Mutating a minibinder against cytochrome c oxidase assembly factor 6 homolog

The starting design is an 89-residue minibinder that lays its second and third helices against a mostly helical surface of its target, cytochrome c oxidase assembly factor 6 homolog. Every structure and every effect on binding described here is computed, not measured.

Target sequence: MAAPSMKERQVCWGARDNYWQCLEENAEDASRCQQLRKSFESSCPQQWIKYFDKRRDYLKFKEKFEAGQFQPSKSPANS

Starting binder sequence: GEPVPEIRTKAELLEFIEESRAKSEEIVAQITDPEAKELMNSFYNMQRALLESDPGTKPALQAQAAQIVEFMPILRFMLFKDRAARAAQ

In silico complex, binder last:
């Protein structure tokens, strides 16, 4: 698999960011972001799409875990 | 988050890619889901291909190193999920 050029990488990351922004603004509802998903898939190698999807899953998990970690005293200590 | 090493040459980046792959293999060996091995192989194959086509400027090499550092937490998250799924069975 040939690597993307510098310009192709910039287009791929930009399309990823646009798609991720859409998910953020729409409560992670991918059906409301289909046009941007198609742009992301057409701009990036498939291997990178798989990686970025897994990376977003991790980032969303990390966000929830850290929010729960900041509220441990609320659960047991009544805040 | 592991700090991103300072990478100045393509040879240094190649060494970092190989070191990171070895660490990733240790994590993936603990994961039963075959998707983890496929993702690891795809990720590192792409990193080597990017290195070959890269202009070799310090900012480009450093940006690629940062991407590689971010892969390790993703694999550890997959391991965490894999262990949780097996514990629930």
């Amino acid at each position: 698999m040939a690597a993307p050029s510098m310009k192709e990488r910039q287009v791929c990351w930009g399309a990823r960011d646009n798609y991720w922004q859409c998910l953020e603004e729409n409560a992670e509802d991918a059906s409301r972001c289909q046009q941007l998903r198609k742009s992301f898939e057409s701009s990036c190698p498939q291997q990178w799409i798989k990686y970025f999807d897994k990376r977003r899953d991790y980032l969303k998990f990390k966000e929830k875990f850290e929010a729960g970690q900041f509220q441990p005293s609320k659960s047991p200590a009544n805040s | 988050g592991e700090p991103v090493p300072e990478i100045r040459t393509k040879a240094e980046l190649l060494e970092f890619i190989e070191e990171s792959r070895a660490k990733s293999e240790e994590i993936v060996a603990q994961i039963t889901d075959p998707e983890a091995k496929e993702l690891m192989n795809s990720f590192y194959n792409m990193q080597r291909a990017l290195l070959e086509s890269d202009p070799g400027t310090k900012p480009a090499l450093q940006a690629q190193a940062a991407q590689i550092v971010e892969f390790m937490p993703i694999l550890r998250f997959m391991l965490f999920k894999d262990r949780a799924a097996r514990a629930a069975q």

Along the binder's second helix, E35 forms a salt bridge with target K54, L39 and F43 meet target Y51, and S42 touches target Q47. Binder M46 and L50 rest on target W48, binder A49 sits against target A3, and the binder's loop residue D54 pairs with target R9.

On the binder's third helix, E70 pairs with target R55, while binder F71, P73, I74, F77 and F80 line the stretch from target Y51 through Y58 to F61. Each round mutates the parent, meaning the best binder so far.

Should I74R go into the design? No; it is predicted to undermine binding severely. Binder I74 nestles among target Y51, K54, R55 and Y58, whereas the arginine variant cannot be placed on the target reliably. A positive charge is probably unwelcome in a partly buried site bordered by lysine and arginine.

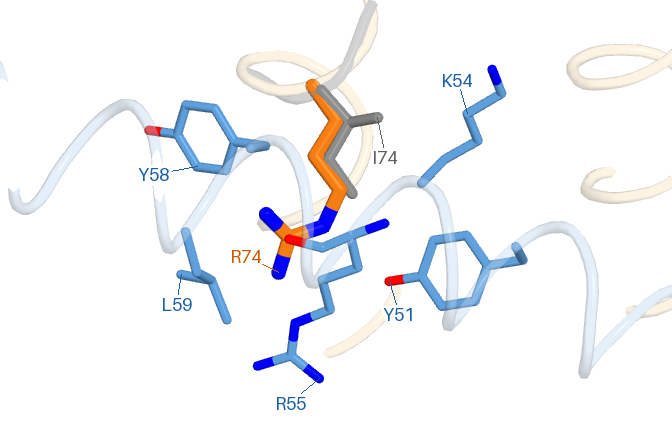
I74R, laid onto the parent's pose, with the old side chain in gray, the new one in orange, and target Y51, K54, R55, Y58 and L59 in blue. In every panel, a dashed line is a polar contact in that particular model; the text follows the consensus of the predictions, so the two can differ.

Which way does affinity move with F77V? Nowhere much; the predicted affinity stays put, and the parent is kept. Valine touches target Y58 and F61 just as phenylalanine does, which suggests that a smaller nonpolar group suffices in this parent.

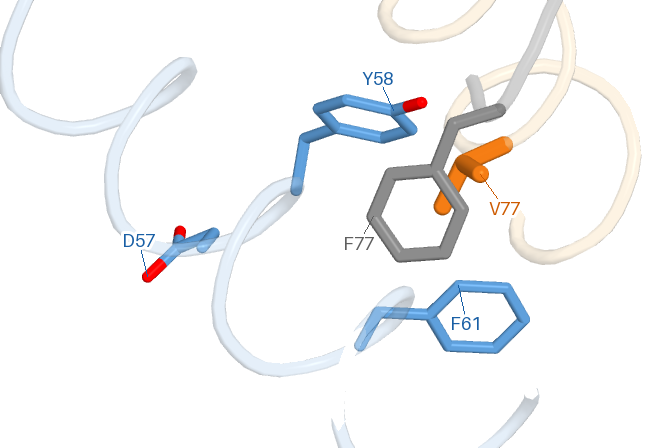
F77V beside target D57, Y58 and F61.

Does L50I/I74F weaken or strengthen the binder's grip? Neither; the modelled grip is essentially unchanged, and the pair is not carried forward. Binder I50 still meets target R9 and W48, and binder F74 keeps the neighbours that isoleucine had, although binder P73 loses touch with target Y58. Taken together, these nonpolar swaps appear tolerable.

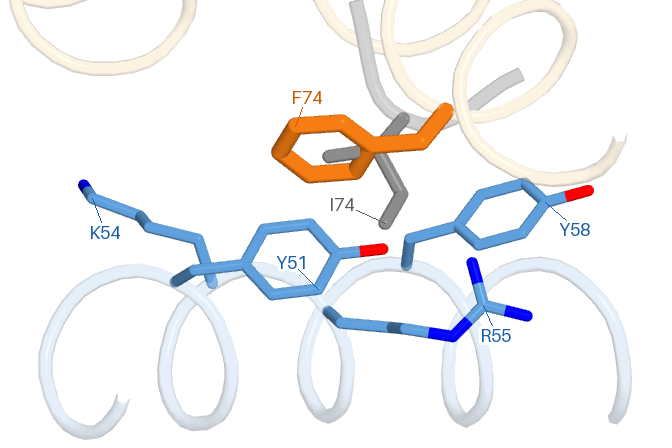
I74F among target Y51, K54, R55 and Y58.

What does E70Q do to affinity? It leaves the computed affinity about the same, so the parent stands. The salt bridge to target R55 disappears and glutamine only grazes target Y51, while binder M46 gains contact with target Q47. In this parent, the bridge seems dispensable.

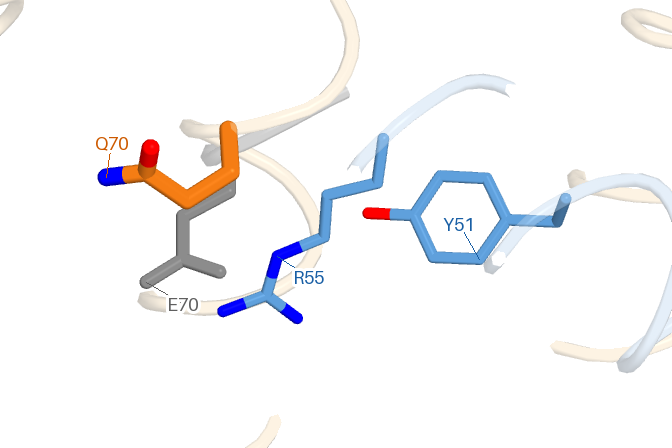
E70Q near target Y51 and R55.

Judge the E35W variant: does binding drop? Yes, it is predicted to drop. Tryptophan cannot reproduce glutamate's salt bridge with target K54. Either the lost charge or the added bulk could be responsible, but the variant's placement is too uncertain to tell.

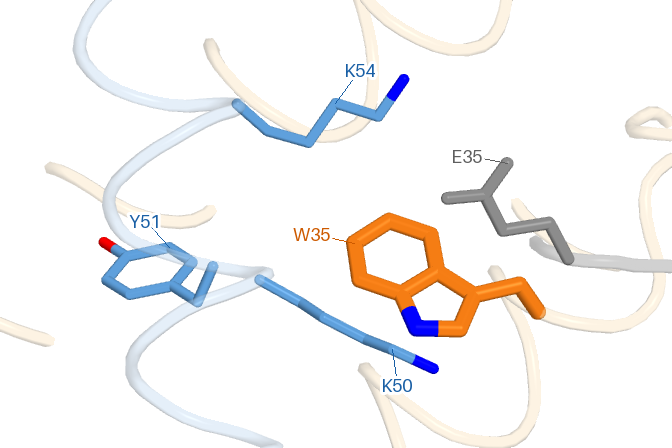
E35W near target K50, Y51 and K54.

Is there any binding benefit from P73M? Yes, a large predicted benefit, and this variant becomes the parent. Both side chains lie against target Y58, but binder E70 now also presses against target R55, while the bridge from binder E35 to target K54 is lost. Proline lacks the backbone hydrogen that a helix uses for bonding, so replacing it may steady the third helix as well as offer the tyrosine more nonpolar surface.

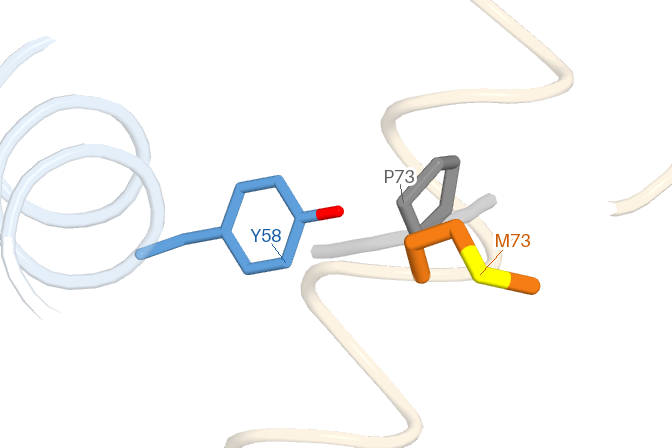
P73M beside target Y58.

Should M46K be adopted? No; it is expected to undermine binding. In the new parent, binder M46 spans target M1, A3, P4 and W48. Lysine keeps only the tryptophan, and binder A49 also parts from target A3. A charged tip probably suits this nonpolar corner poorly.

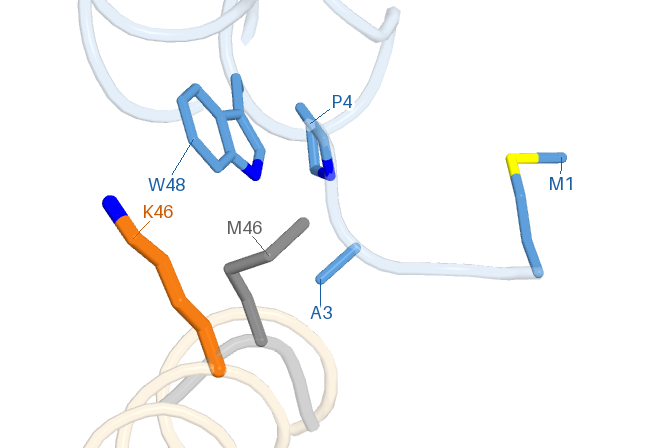
M46K with target M1, A3, P4 and W48.

In which direction does D54L take affinity? Downward, by prediction. The binder's loop gives up its salt bridge with target R9, leucine finds no lasting partner, and binder M46 slips off target P4. The aspartate may help tether this end of the interface.

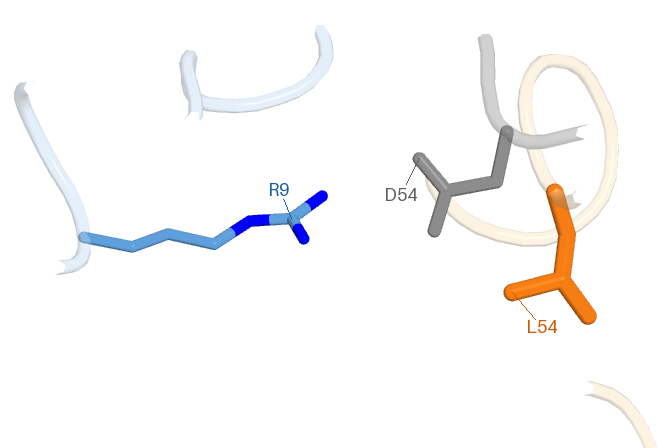
D54L near target R9.

Would F43L loosen or tighten the hold on the target? It loosens the modelled hold greatly. Leucine still touches target Y51, and binder E35 even regains its bridge to target K54, so the contacts alone do not explain the fall. Perhaps a flat aromatic ring fits against the tyrosine in a way that a branched chain cannot.

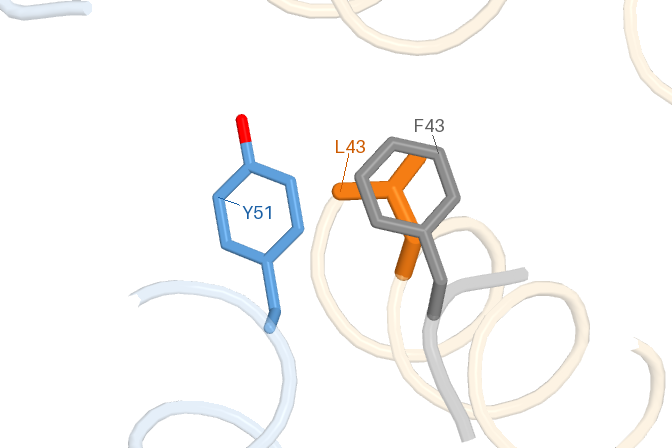
F43L beside target Y51.

What happens to affinity with D54S/F77I? The predicted affinity falls sharply. Serine loses the link to target R9, and binder M46 loses target P4. Binder F77 reaches target D57, Y58 and F61 in this parent, but isoleucine retains only the tyrosine. Both ends of the interface thin out, and the cost cannot be divided between the mutations.

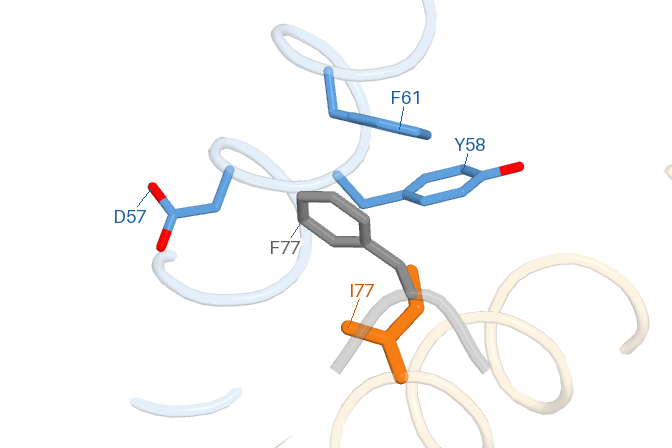
F77I with target D57, Y58 and F61.

Consider E70R: does binding fall? Yes, predicted binding falls steeply. Binder E70 lies against target R55 and Y58 and pairs with the arginine's charge, whereas binder R70 brings another positive charge close to it. Since neutral glutamine is tolerated in the starting design, repulsion may matter more than the missing bridge.

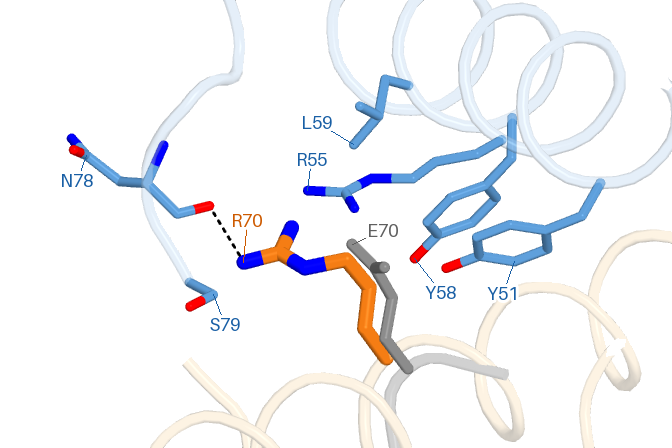
E70R with nearby target residues including Y51, R55, Y58 and L59.

Does A49E bring any benefit? None; it is a predicted liability. Glutamate keeps alanine's contact with target A3, but binder M46 loses target P4. A larger, charged side chain may disturb how the target's N-terminus settles on the second helix.

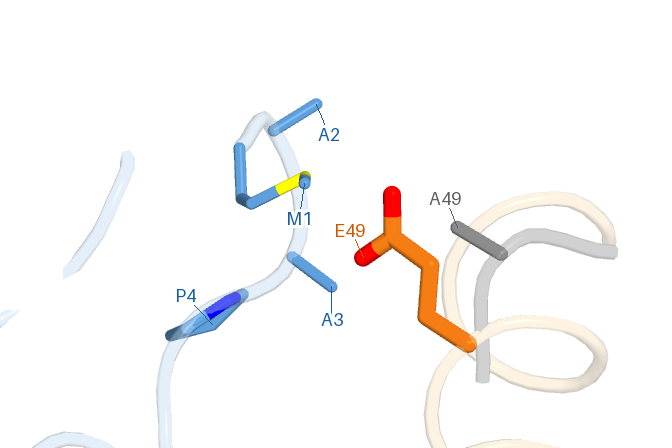
A49E beside target M1, A2, A3 and P4.

Should F43Y/M73L be carried forward? Yes; it is predicted to boost binding, and it gives the new parent. Binder Y43 keeps an aromatic ring against target Y51, and binder L73 takes over methionine's contact with target Y58. The partners are unchanged, so they do not explain the gain, and neither mutation can be credited alone.

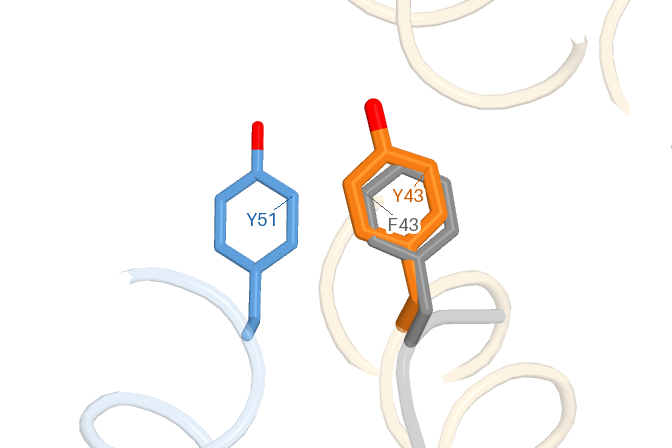
F43Y beside target Y51.

Where does affinity go with L50Y? The computed affinity goes down. In this parent, binder L50 only brushes target A3 and R9. Tyrosine settles against both and also against target W48, to which it forms a hydrogen bond. These added contacts leave the decline unexplained, though a rigid ring may be awkward to accommodate here.

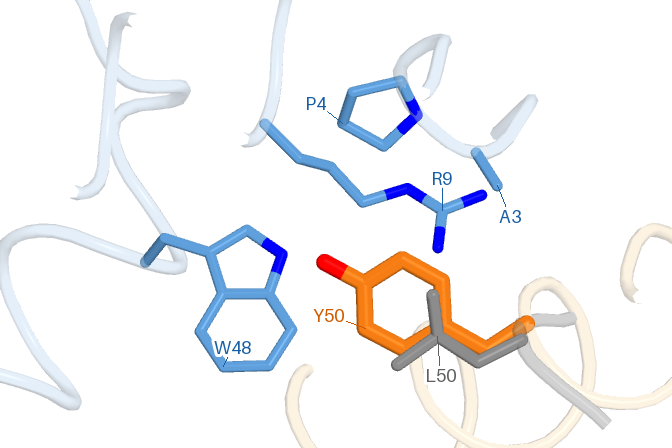
L50Y with target A3, P4, R9 and W48.

Is the grip weaker or stronger with A49Q? It is predicted to be weaker. Glutamine preserves the contact with target A3 and adds a hydrogen bond to the backbone of target M1, so no lost contact accounts for this. With glutamate also unfavorable, binder position 49 seems to prefer something small and nonpolar.

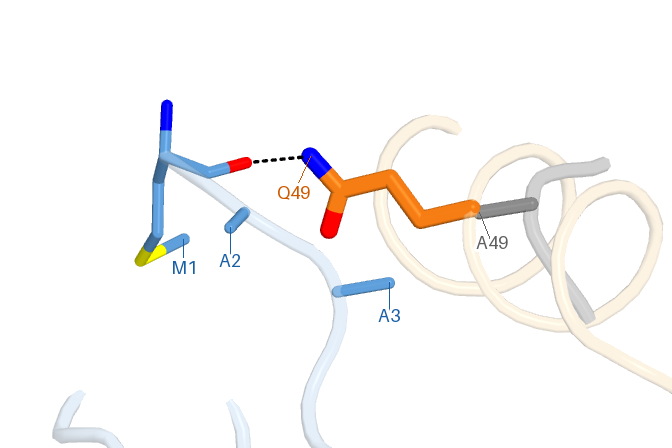
A49Q beside target M1, A2 and A3.

What does M46I do to affinity for the target? It lowers the modelled affinity. Binder M46 touches target P4 and W48, while isoleucine reaches only the tryptophan. Being nonpolar is apparently not enough, and methionine's length and flexibility probably count.

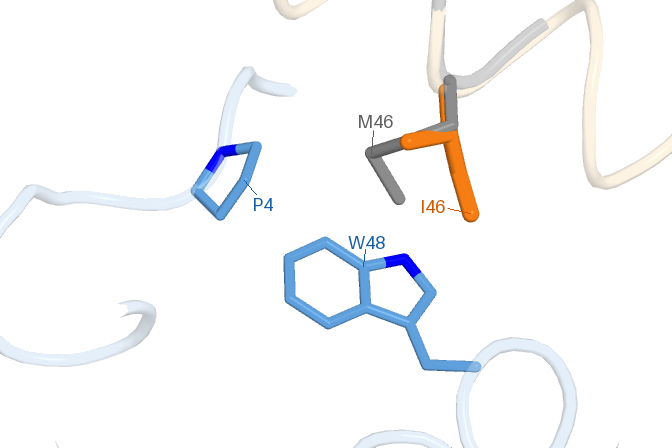
M46I with target P4 and W48.

Now judge M46K on this parent: does binding drop? Yes, and the predicted drop is large. Lysine again holds target W48 without target P4. Binder A49 also loses target A3, and binder E70 loses target Y58. A penalty in two different parents strengthens the inference that lysine is a poor match for this site.

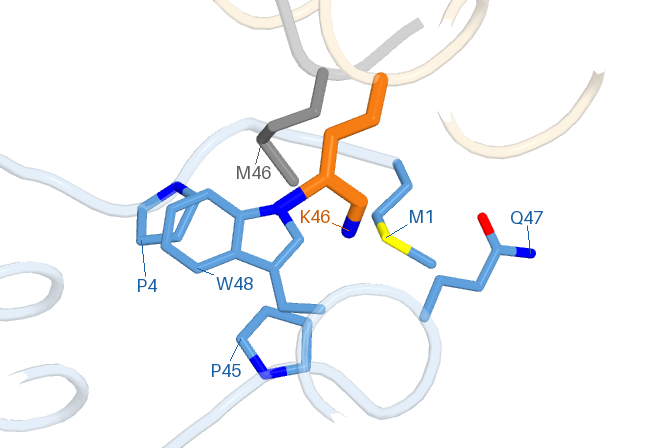
M46K with target M1, P4, P45, Q47 and W48.

Is anything gained from L50M? Yes, there is a predicted benefit, and the variant becomes the parent. Where leucine skims target A3 and R9, methionine fits against both and against target W48, and binder M46 picks up target A3 as well. Tyrosine reaches the same residues yet fares worse, so the advantage plausibly lies in a slim, flexible chain that adapts to the space.

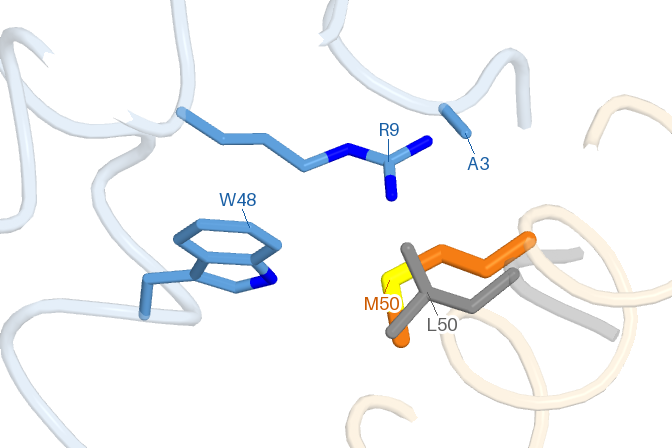
L50M with target A3, R9 and W48.

Should E70Y/F80W join the design? No; it is predicted to undermine binding badly. Binder Y70 stays against target R55 and Y58 but has no salt bridge, while binder W80 reaches target F61, which phenylalanine no longer steadily touches in this parent. Elsewhere, binder Q67 gains a hydrogen bond to target R55 and binder I74 meets target Y51, but binder L73 leaves target Y58 and binder K81 loses its bridge to target D57. The bulkier pair may shift the third helix, though their separate effects are unknown.

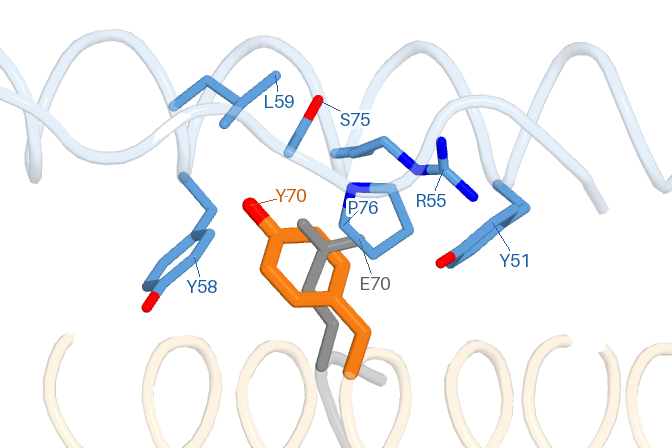
E70Y with nearby target residues including Y51, R55, Y58 and L59.

The best design overall carries F43Y/L50M/P73L, with position 73 reached by way of methionine. Its predicted binding is far better than that of the starting design, and its interface is modelled with confidence.

Final binder sequence: GEPVPEIRTKAELLEFIEESRAKSEEIVAQITDPEAKELMNSYYNMQRAMLESDPGTKPALQAQAAQIVEFMLILRFMLFKDRAARAAQ

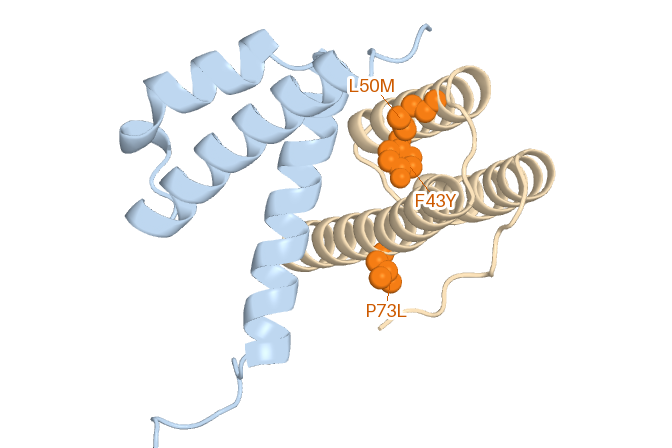
The whole final complex, with the target in pale blue, the binder in pale orange and the side chains that differ from the start as orange spheres.

Along the target's aromatic helix face, the predictions favor a nonpolar partner. That means an aromatic ring at binder position 43 for target Y51, leucine or methionine rather than proline at binder position 73 for target Y58, and a hydrophobic residue at binder position 74. Binder F77 covers target Y58 and F61, although valine serves about as well in the starting design. Where the target's N-terminus meets its W48, the predictions favor flexible methionines at binder positions 46 and 50, with a small alanine at 49.

Around this core, they favor keeping binder E35, D54 and E70 acidic, opposite target K54, R9 and R55 respectively, even though not every bridge is indispensable. They argue against positive charge at binder positions 46, 70 and 74, longer polar side chains at 49, and bulky rings at 35 and 50. On this target, side chains that suit the local shape and charge are predicted to do better than those that merely add contacts.